Interviewer: The target is a Rhodobacterales protein containing a glycosyl transferase family 28 C-terminal domain.

Its sequence is: MIFATVGTQLPFDRLTRALAGLAPELGEKIVAQVGAFGADQDGLDCRRQLTPAEFEELFTAARVVVAHAGIGTMLSARRWGKPLVVVPRRYALGEHRNDHQVATARQIAEIPGLYVAWKTDELGPLLRHHNLIPASETETPSRAVLVARLRAFVEE

The starting binder, a nanobody, is: EVQVVESGGGLVQPGGSLRLSCAASGFPLPFSNVAIGWYRQAPGNQHERVAIITNSGFTTYPDSVKGRFTISRDNAKNTGYLQMNSLKSEDTAVYYCATAEIFNRYVLSQYWGQGTQVTVSS

Computed backbone of the complex, before any changes:
């Protein structure tokens, strides 16, 4: 199965709608944390509330995780050894207060097991690939610095 | 027990203004962990989201109300507000305050108020 998470508060309907469109072609169950205010999407198993145990269970059961370009999901993908595909939120689309997720996506695209779909039409090819490299907690100095900067940014 | 109560609805002429309040209490975490959304539902329609304010104060609106509606919060009073200006007949609906208690990447709880009627009619 595919687990998708867009965070907790801000809708990311552009991503969840794209996943709903892909679900028939993939033939794979997609469970999506749409957050408190996200729209339901036909063809996805949409979740608004998840306990920590449910979140871990879904995340660890997933073949691949799809998310916004947020540090919390990236850390979980590294911790639990999952391939992660991110789509950055865009300021011009009203999805975020600025375009810092674009800068974040550029940095994480250099990390094995973290993949960037710059446009939602790039999701299909990535999600059809069943041998994506999983993320890992193997750290380099540049990764540690990047993670620290991402944590500081997200908590603002 | 968590309580979420809307107020400030009523009858107003086109072009008028109303300010809705969302009084919330009883959350286990501080109100600064609570995100607030306003929804509306006209008869025969599904709920439409009209504003969100995050726990950090970021706001977003759909195009249908952008520039006319303003969501705000007062964490000291455990209250959210929706200022509605330049009201149109299409804004006639029951307005609901939706709250979500946020902790890290989890939504721990969601609560809705009972709704307050807004009627825009000449």
């Amino acid at each position: 199965m595919i687990f998708a998470t867009v965070g907790t508060q801000l809708p990311f309907d552009r991503l969840t709608r794209a996943l709903a469109g892909l679900a028939p072609e993939l033939g794979e169950k997609i469970v999506a944390q749409v957050g408190a205010f996200g729209a339901d999407q036909d063809g996805l198993d949409c979740r608004r509330q998840l306990t920590p145990a449910e979140f871990e269970e879904l995340f660890t059961a997933a073949r691949v995780v799809v998310a916004h370009a947020g540090i919390g999901t990236m850390l979980s993908a590294r911790r639990w050894g999952k391939p992660l595909v991110v789509v950055p939120r865009r300021y011009a689309l009203g999805e975020h207060r600025n375009d810092h997720q674009v800068a974040t996506a550029r940095q994480i695209a250099e990390i094995p097991g973290l993949y960037v779909a710059w446009k939602t039409d790039e999701l299909g090819p990535l999600l059809r690939h069943h041998n994506l490299i999983p993320a890992s907690e193997t750290e380099t100095p540049s990764r540690a610095v990047l993670v620290a900067r991402l944590r500081a940014f997200v908590e603002e | 027990e968590v309580q979420v109560v809307e107020s400030g609805g009523g009858l107003v002429q086109p072009g008028g203004s109303l300010r809705l309040s969302c009084a919330a209490s009883g959350f286990p975490l501080p109100f600064s962990n609570v995100a607030i959304g306003w929804y509306r539902q006209a008869p025969g329609n599904q709920h439409e989201r009209v504003a969100i304010i995050t726990n950090s104060g970021f706001t977003t609106y759909p195009d249908s109300v952008k520039g006319r509606f303003t969501i705000s919060r007062d964490n000291a009073k455990n209250t959210g507000y929706l200022q509605m200006n330049s009201l149109k007949s299409e804004d006639t609906a029951v307005y609901y305050c939706a709250t979500a208690e946020i902790f890290n990447r989890y939504v721990l709880s969601q609560y809705w108020g009972q709704g307050t009627q807004v009627t825009v009619s000449s």

Which site does it face?

Designer: Mostly loops, around target residues T8 to P11, A36 to A39, R48 to T51 and G94 to R97, plus helical D13, P52 and F55. Numbering is sequential along each chain, with no antibody scheme. Every structure and binding effect here is computed rather than measured.

Interviewer: The binder's A35, in CDR1, rests against target Q9 and F37. Does A35H make the association less stable?

Designer: Yes, far less stable in the prediction. No reliable pose emerges, but histidine is plausibly too bulky here. The start remains the incumbent, our best design so far.

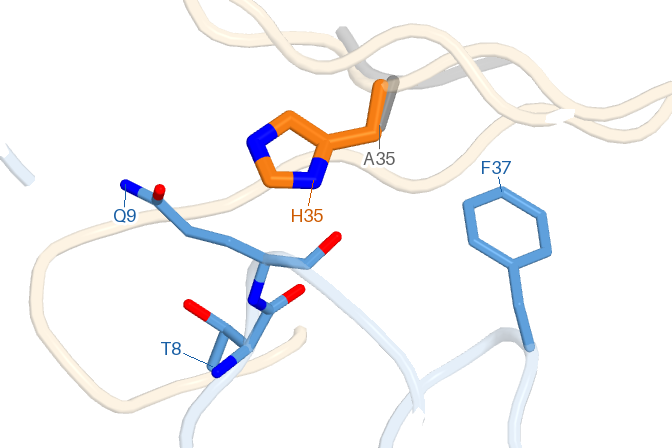
A35H near target T8, Q9 and F37, with the old side chain gray, the new one orange and target residues blue. Each close-up shows one of several predicted models, with close polar atoms joined by dashes; the description keeps to bonds found in a majority of the models.

Interviewer: In CDR2, N55 hydrogen-bonds to target Q9 through backbone and side chain, while CDR3's S109 grazes target Q49. How does N55T with S109G rank?

Designer: Above the incumbent in predicted binding, so both carry forward. T55 keeps both bonds and adds packing against Q9, perhaps through its methyl group. G109 still grazes Q49, though binder L108 loses its backbone bond there. Neither change can take sole credit.

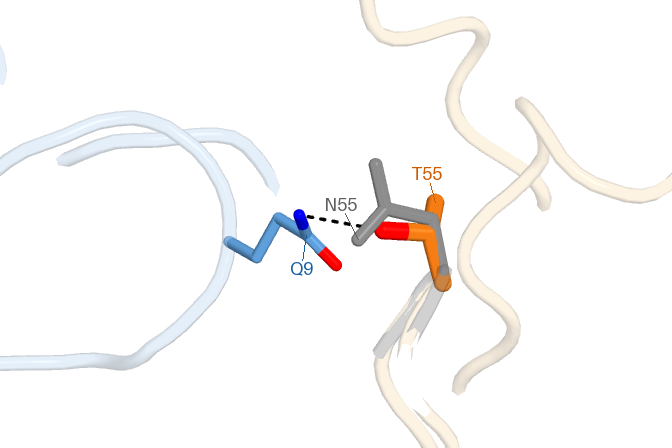
N55T beside target Q9.

Interviewer: G57 in CDR2 has no steady target contact. Should G57Y be avoided?

Designer: Not necessarily; it's predicted to be neutral, and isn't kept. Tyrosine only brushes target R97, probably burying little surface. Binder S56 gains a backbone hydrogen bond to R97 without evident benefit.

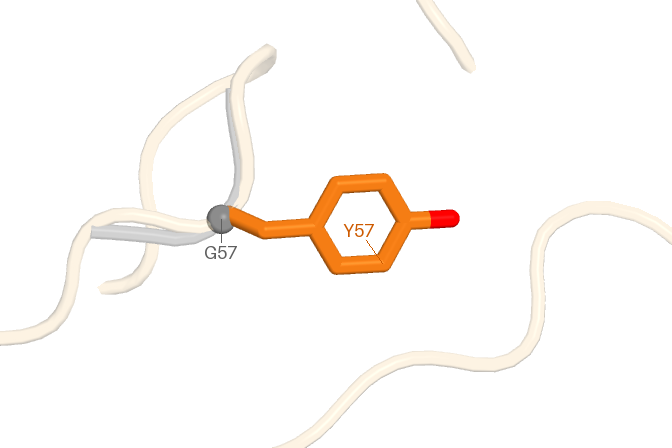
G57Y, with no target residue close enough to draw.

Interviewer: The binder's G37, in CDR1, lightly touches target F37. Would G37Y bind any differently?

Designer: Yes, more weakly, as modelled. Tyrosine meets F37 and hydrogen-bonds to target Q9's backbone, but binder A35, R49 and I52 lose their F37 contacts. Despite gains elsewhere, the added ring seems to disturb how F37 sits.

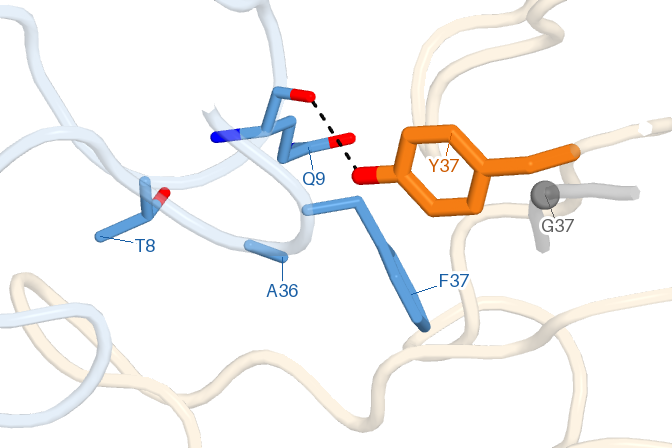
G37Y among target T8, Q9, A36 and F37.

Interviewer: Binder A35 meets target Q9 and F37, and CDR3's Y106 lies against target T51, P52 and F55. Would you anticipate weaker binding from A35W with Y106L?

Designer: Yes, much weaker binding is expected. There is no dependable pose to interpret. Crowding at 35 would fit the histidine result, but leucine may also contribute.

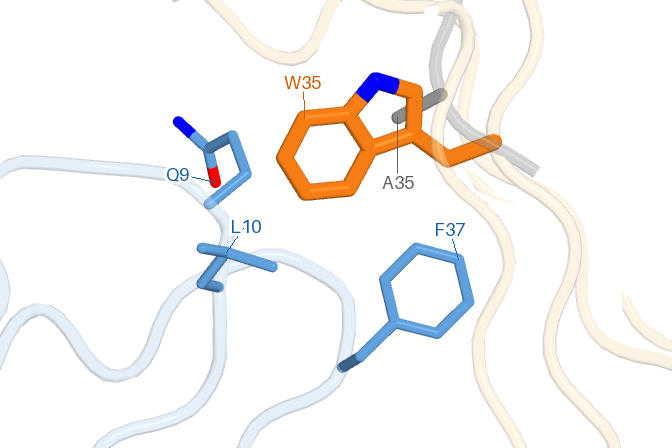
A35W near target Q9, L10 and F37.

Interviewer: CDR3's Q110 contacts target A36 and R48, hydrogen-bonding to A36's backbone. Is Q110I enhancing, neutral or detrimental?

Designer: Enhancing for predicted affinity, and it joins the incumbent. Isoleucine gives up that bond but packs against target A36, R48 and Q49, while binder L108 regains its backbone bond to Q49. A branched hydrocarbon may suit this patch, since even arginine and glutamine offer nonpolar stems.

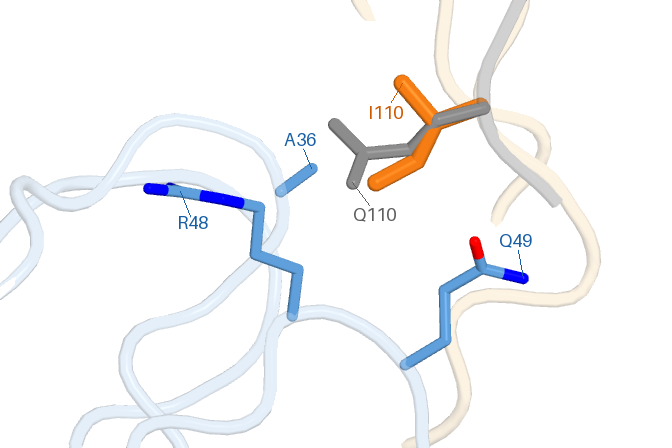
Q110I beside target A36, R48 and Q49.

Interviewer: CDR1's I36 grazes target F37, and CDR2's F58 lies across target L10, H96 and R97. Does I36L with F58N destabilize the association?

Designer: Yes, the predicted loss is large. L36 still grazes F37, but N58 retains only R97, and binder T60 loses its hydrogen bond to target G94's backbone. Losing the broad aromatic surface is the likelier cause, though the changes aren't separated.

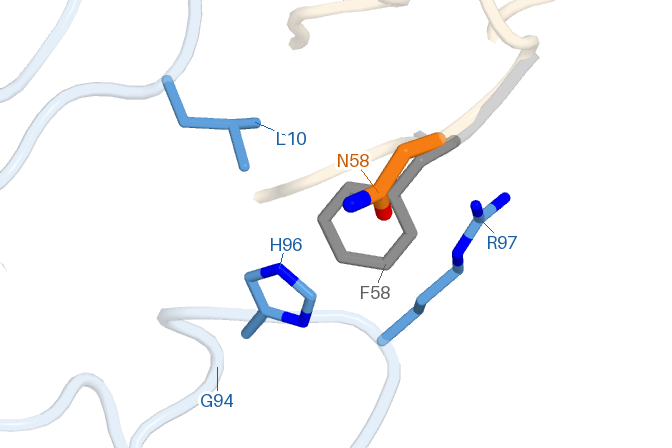
F58N near target L10, G94, H96 and R97.

Interviewer: In the incumbent, Y106 contacts target T51 and P52. Where does Y106K rank?

Designer: Far below it in computed binding. Lysine keeps only P52, and binder A35 loses contact with target Q9. A flexible, charged chain probably replaces a flat ring poorly against proline.

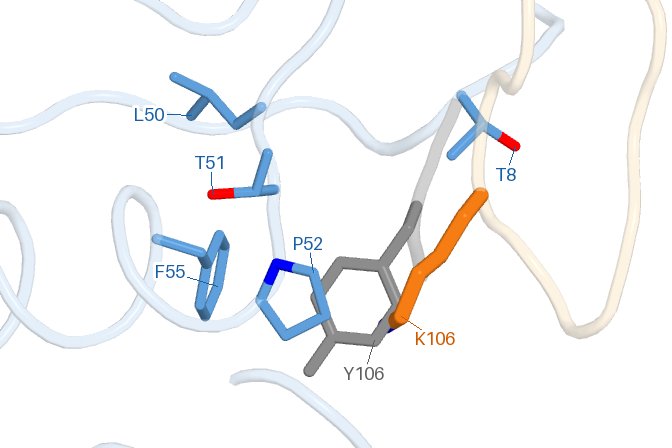
Y106K near target T51, P52 and F55.

Interviewer: Should Y106F be avoided at that same contact with target T51 and P52?

Designer: No, it boosts predicted binding and is kept. Phenylalanine holds both contacts and adds target F55. Removing the hydroxyl may let the ring settle more closely into this largely nonpolar patch.

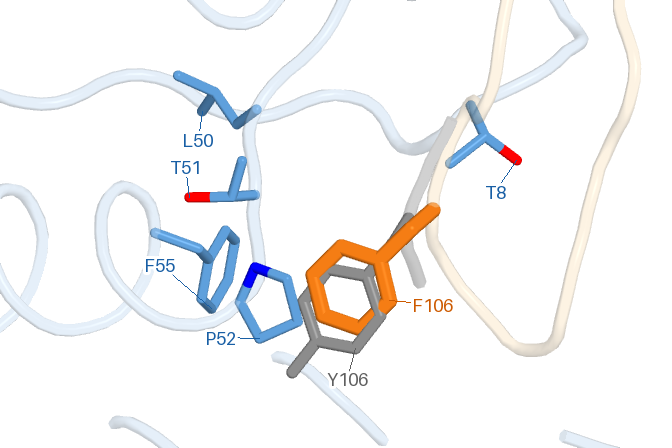
Y106F near target T51, P52 and F55.

Interviewer: CDR3's V107 nestles against target T8, A36 and Q49. Would V107Q alter binding?

Designer: Yes, it is predicted to bind much more weakly. Glutamine keeps those contacts and adds hydrogen bonds to the backbones of target A36 and R48. However, binder A100 loses target F37, and binder L108 loses its Q49 bond. The new bonds apparently can't repay the cost of accommodating a longer, polar chain.

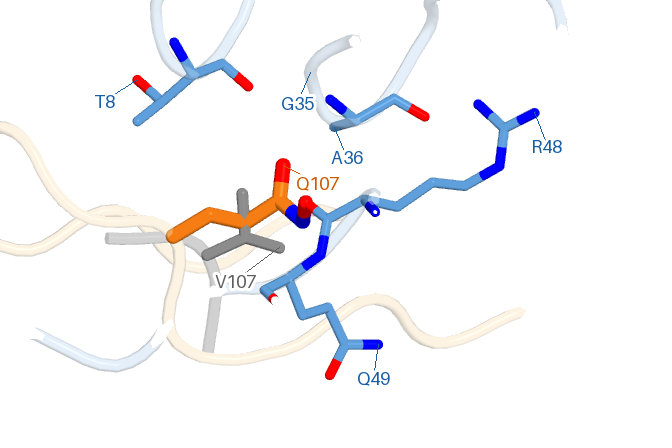
V107Q among target T8, A36, R48 and Q49.

Interviewer: A100 in CDR3 touches target F37. Would you expect the A100M variant to bind less well?

Designer: Yes, far weaker binding is expected. Methionine reaches target A36 as well as F37, but binder A35, Y39 and V107 each lose an interaction, with target Q9, F37 and T8 respectively. Its length probably wedges the surfaces apart.

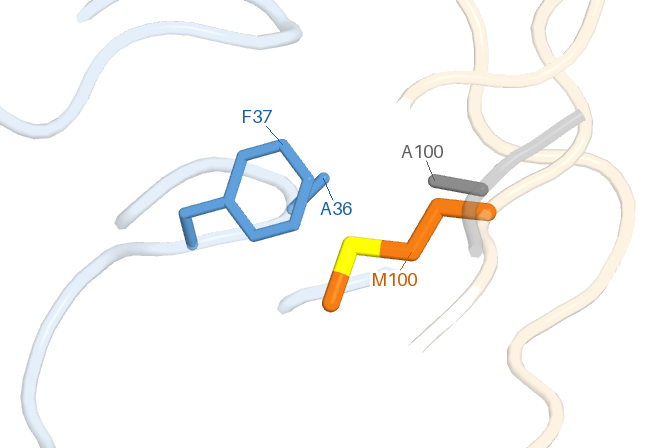
A100M beside target A36 and F37.

Interviewer: CDR2's S56 just brushes target R97. How would you classify S56T?

Designer: Neutral for predicted affinity, so serine stays. Threonine makes the same glancing contact, suggesting its extra methyl has little to rest on.

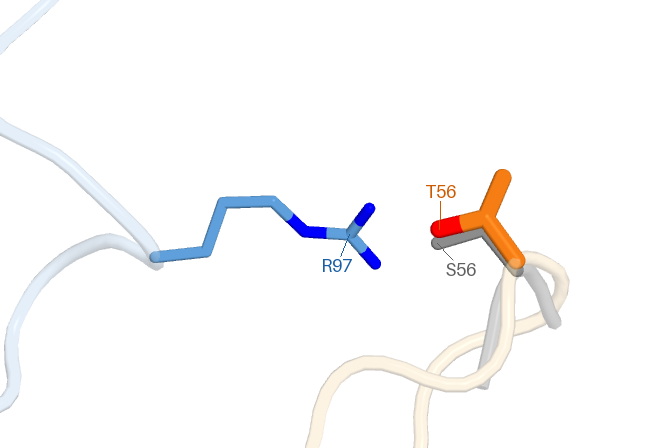
S56T beside target R97.

Interviewer: Binder A100 meets target F37, while binder F106 covers target T51, P52 and F55. Does A100V with F106M make the complex less stable?

Designer: Yes, modelled stability falls sharply. V100 adds target A36, but M106 keeps only P52. Binder A35 also loses target Q9, and binder V107 loses A36. Crowding at 100 and ring loss at 106 both fit earlier variants, but their shares are unknown.

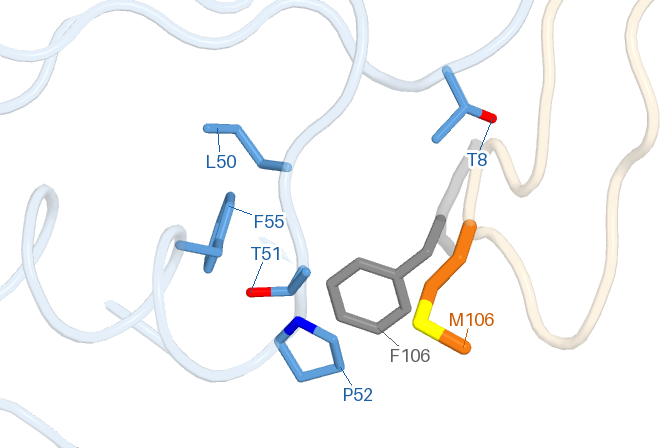
F106M near target T51, P52 and F55.

Interviewer: Binder I110 sits against target A36, R48 and Q49. How does the reversal I110Q rank?

Designer: Below the incumbent in predicted binding. Glutamine recovers its bond to A36's backbone but loses Q49. Binder L108's bond to Q49 and binder A100's contact with target F37 also go. Isoleucine appears to help seat the surrounding loop.

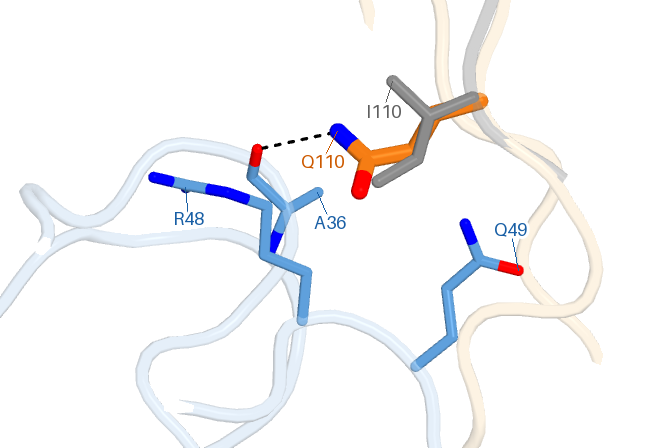
I110Q beside target A36, R48 and Q49.

Interviewer: Starting from the same isoleucine contacts, should I110E be avoided?

Designer: Yes, predicted binding drops steeply. Glutamate forms a salt bridge with target R48 but leaves target A36. Those L108 and A100 contacts vanish again, as does binder Y39's bond to target F37's backbone. The charge pair and a few gains elsewhere seemingly can't compensate for the poorer fit.

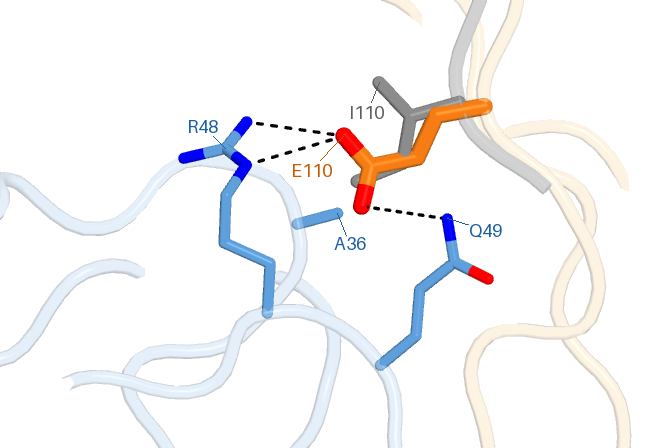
I110E beside target A36, R48 and Q49.

Interviewer: T60 in CDR2 hydrogen-bonds to target G94's backbone. Would T60I bind differently?

Designer: No, essentially the same in the prediction, so threonine stays. Isoleucine exchanges that bond for packing against target L10, apparently an even trade.

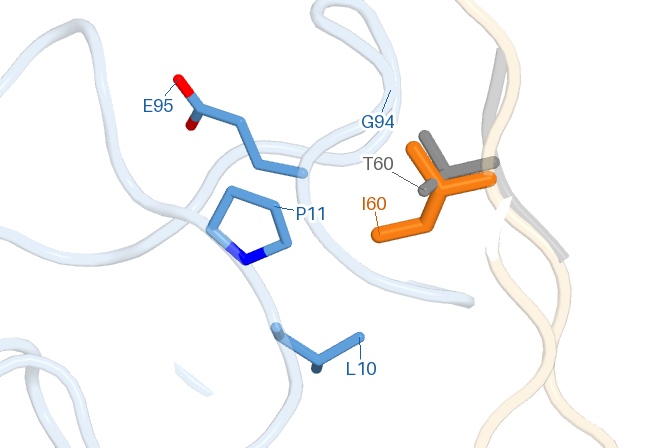
T60I near target L10, P11, G94 and E95.

Interviewer: CDR3's R105 leans on target G72. Would you anticipate weaker binding with R105G?

Designer: No, better binding is predicted, and this becomes the incumbent. Glycine only skims target T8, so contacts don't explain the gain. Shedding a long, charged chain or freeing the backbone might help.

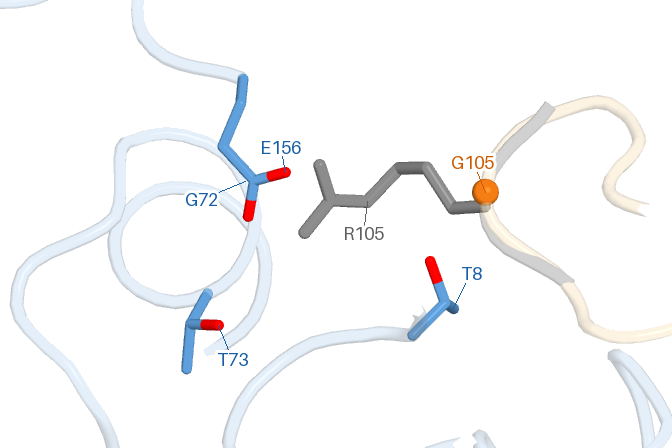
R105G near target T8, G72, T73 and E156.

Interviewer: F103, also in CDR3, makes no lasting target contact. Is F103G enhancing, neutral or detrimental?

Designer: Enhancing for computed affinity, and it's kept. Glycine makes no steady contact either, leaving the cause unclear. It may let the loop turn more easily.

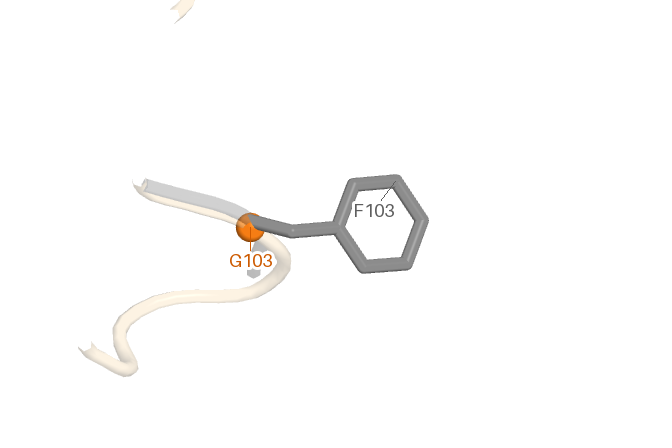
F103G, with no target residue close enough to draw.

Interviewer: Which design is best overall?

Designer: The one carrying N55T, F103G, R105G, Y106F, S109G and Q110I. It is predicted to bind far better than the start, with a confidently modelled interface.

Its sequence is: EVQVVESGGGLVQPGGSLRLSCAASGFPLPFSNVAIGWYRQAPGNQHERVAIITTSGFTTYPDSVKGRFTISRDNAKNTGYLQMNSLKSEDTAVYYCATAEIGNGFVLGIYWGQGTQVTVSS

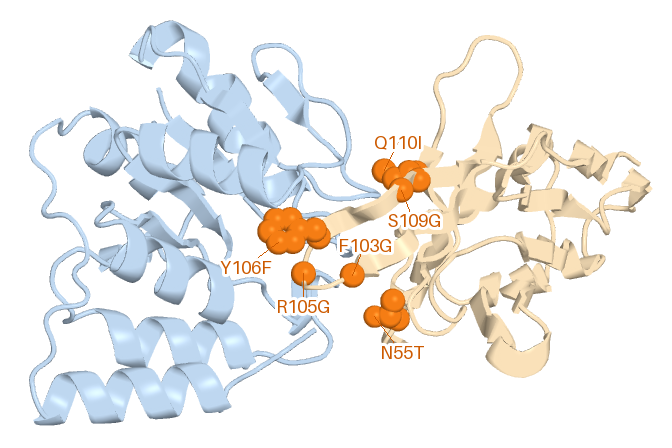
The final complex, with the target pale blue, the binder pale orange and side chains that differ from the start as orange spheres.

Interviewer: So what does this target want from a binder?

Designer: The predictions favor room for target F37, with small residues at binder positions 35, 37 and 100, and binder Y39, R49 and I52 around it. That framework R49 also forms a salt bridge with target D13. In CDR2, they favor T55 against target Q9 and aromatic F58 across target L10, H96 and R97, though both preferences rest on paired changes.

In CDR3, they favor phenylalanine at 106 against target P52 and F55, and branched, nonpolar V107 and I110 against target A36 and Q49. Glycine suits binder positions 103 and 105, while 56, 57 and 60 tolerate the changes tried. They argue against adding bulk around target F37, removing the ring at binder 58 or 106, or trading nonpolar packing at 107 and 110 for hydrogen bonds or a salt bridge.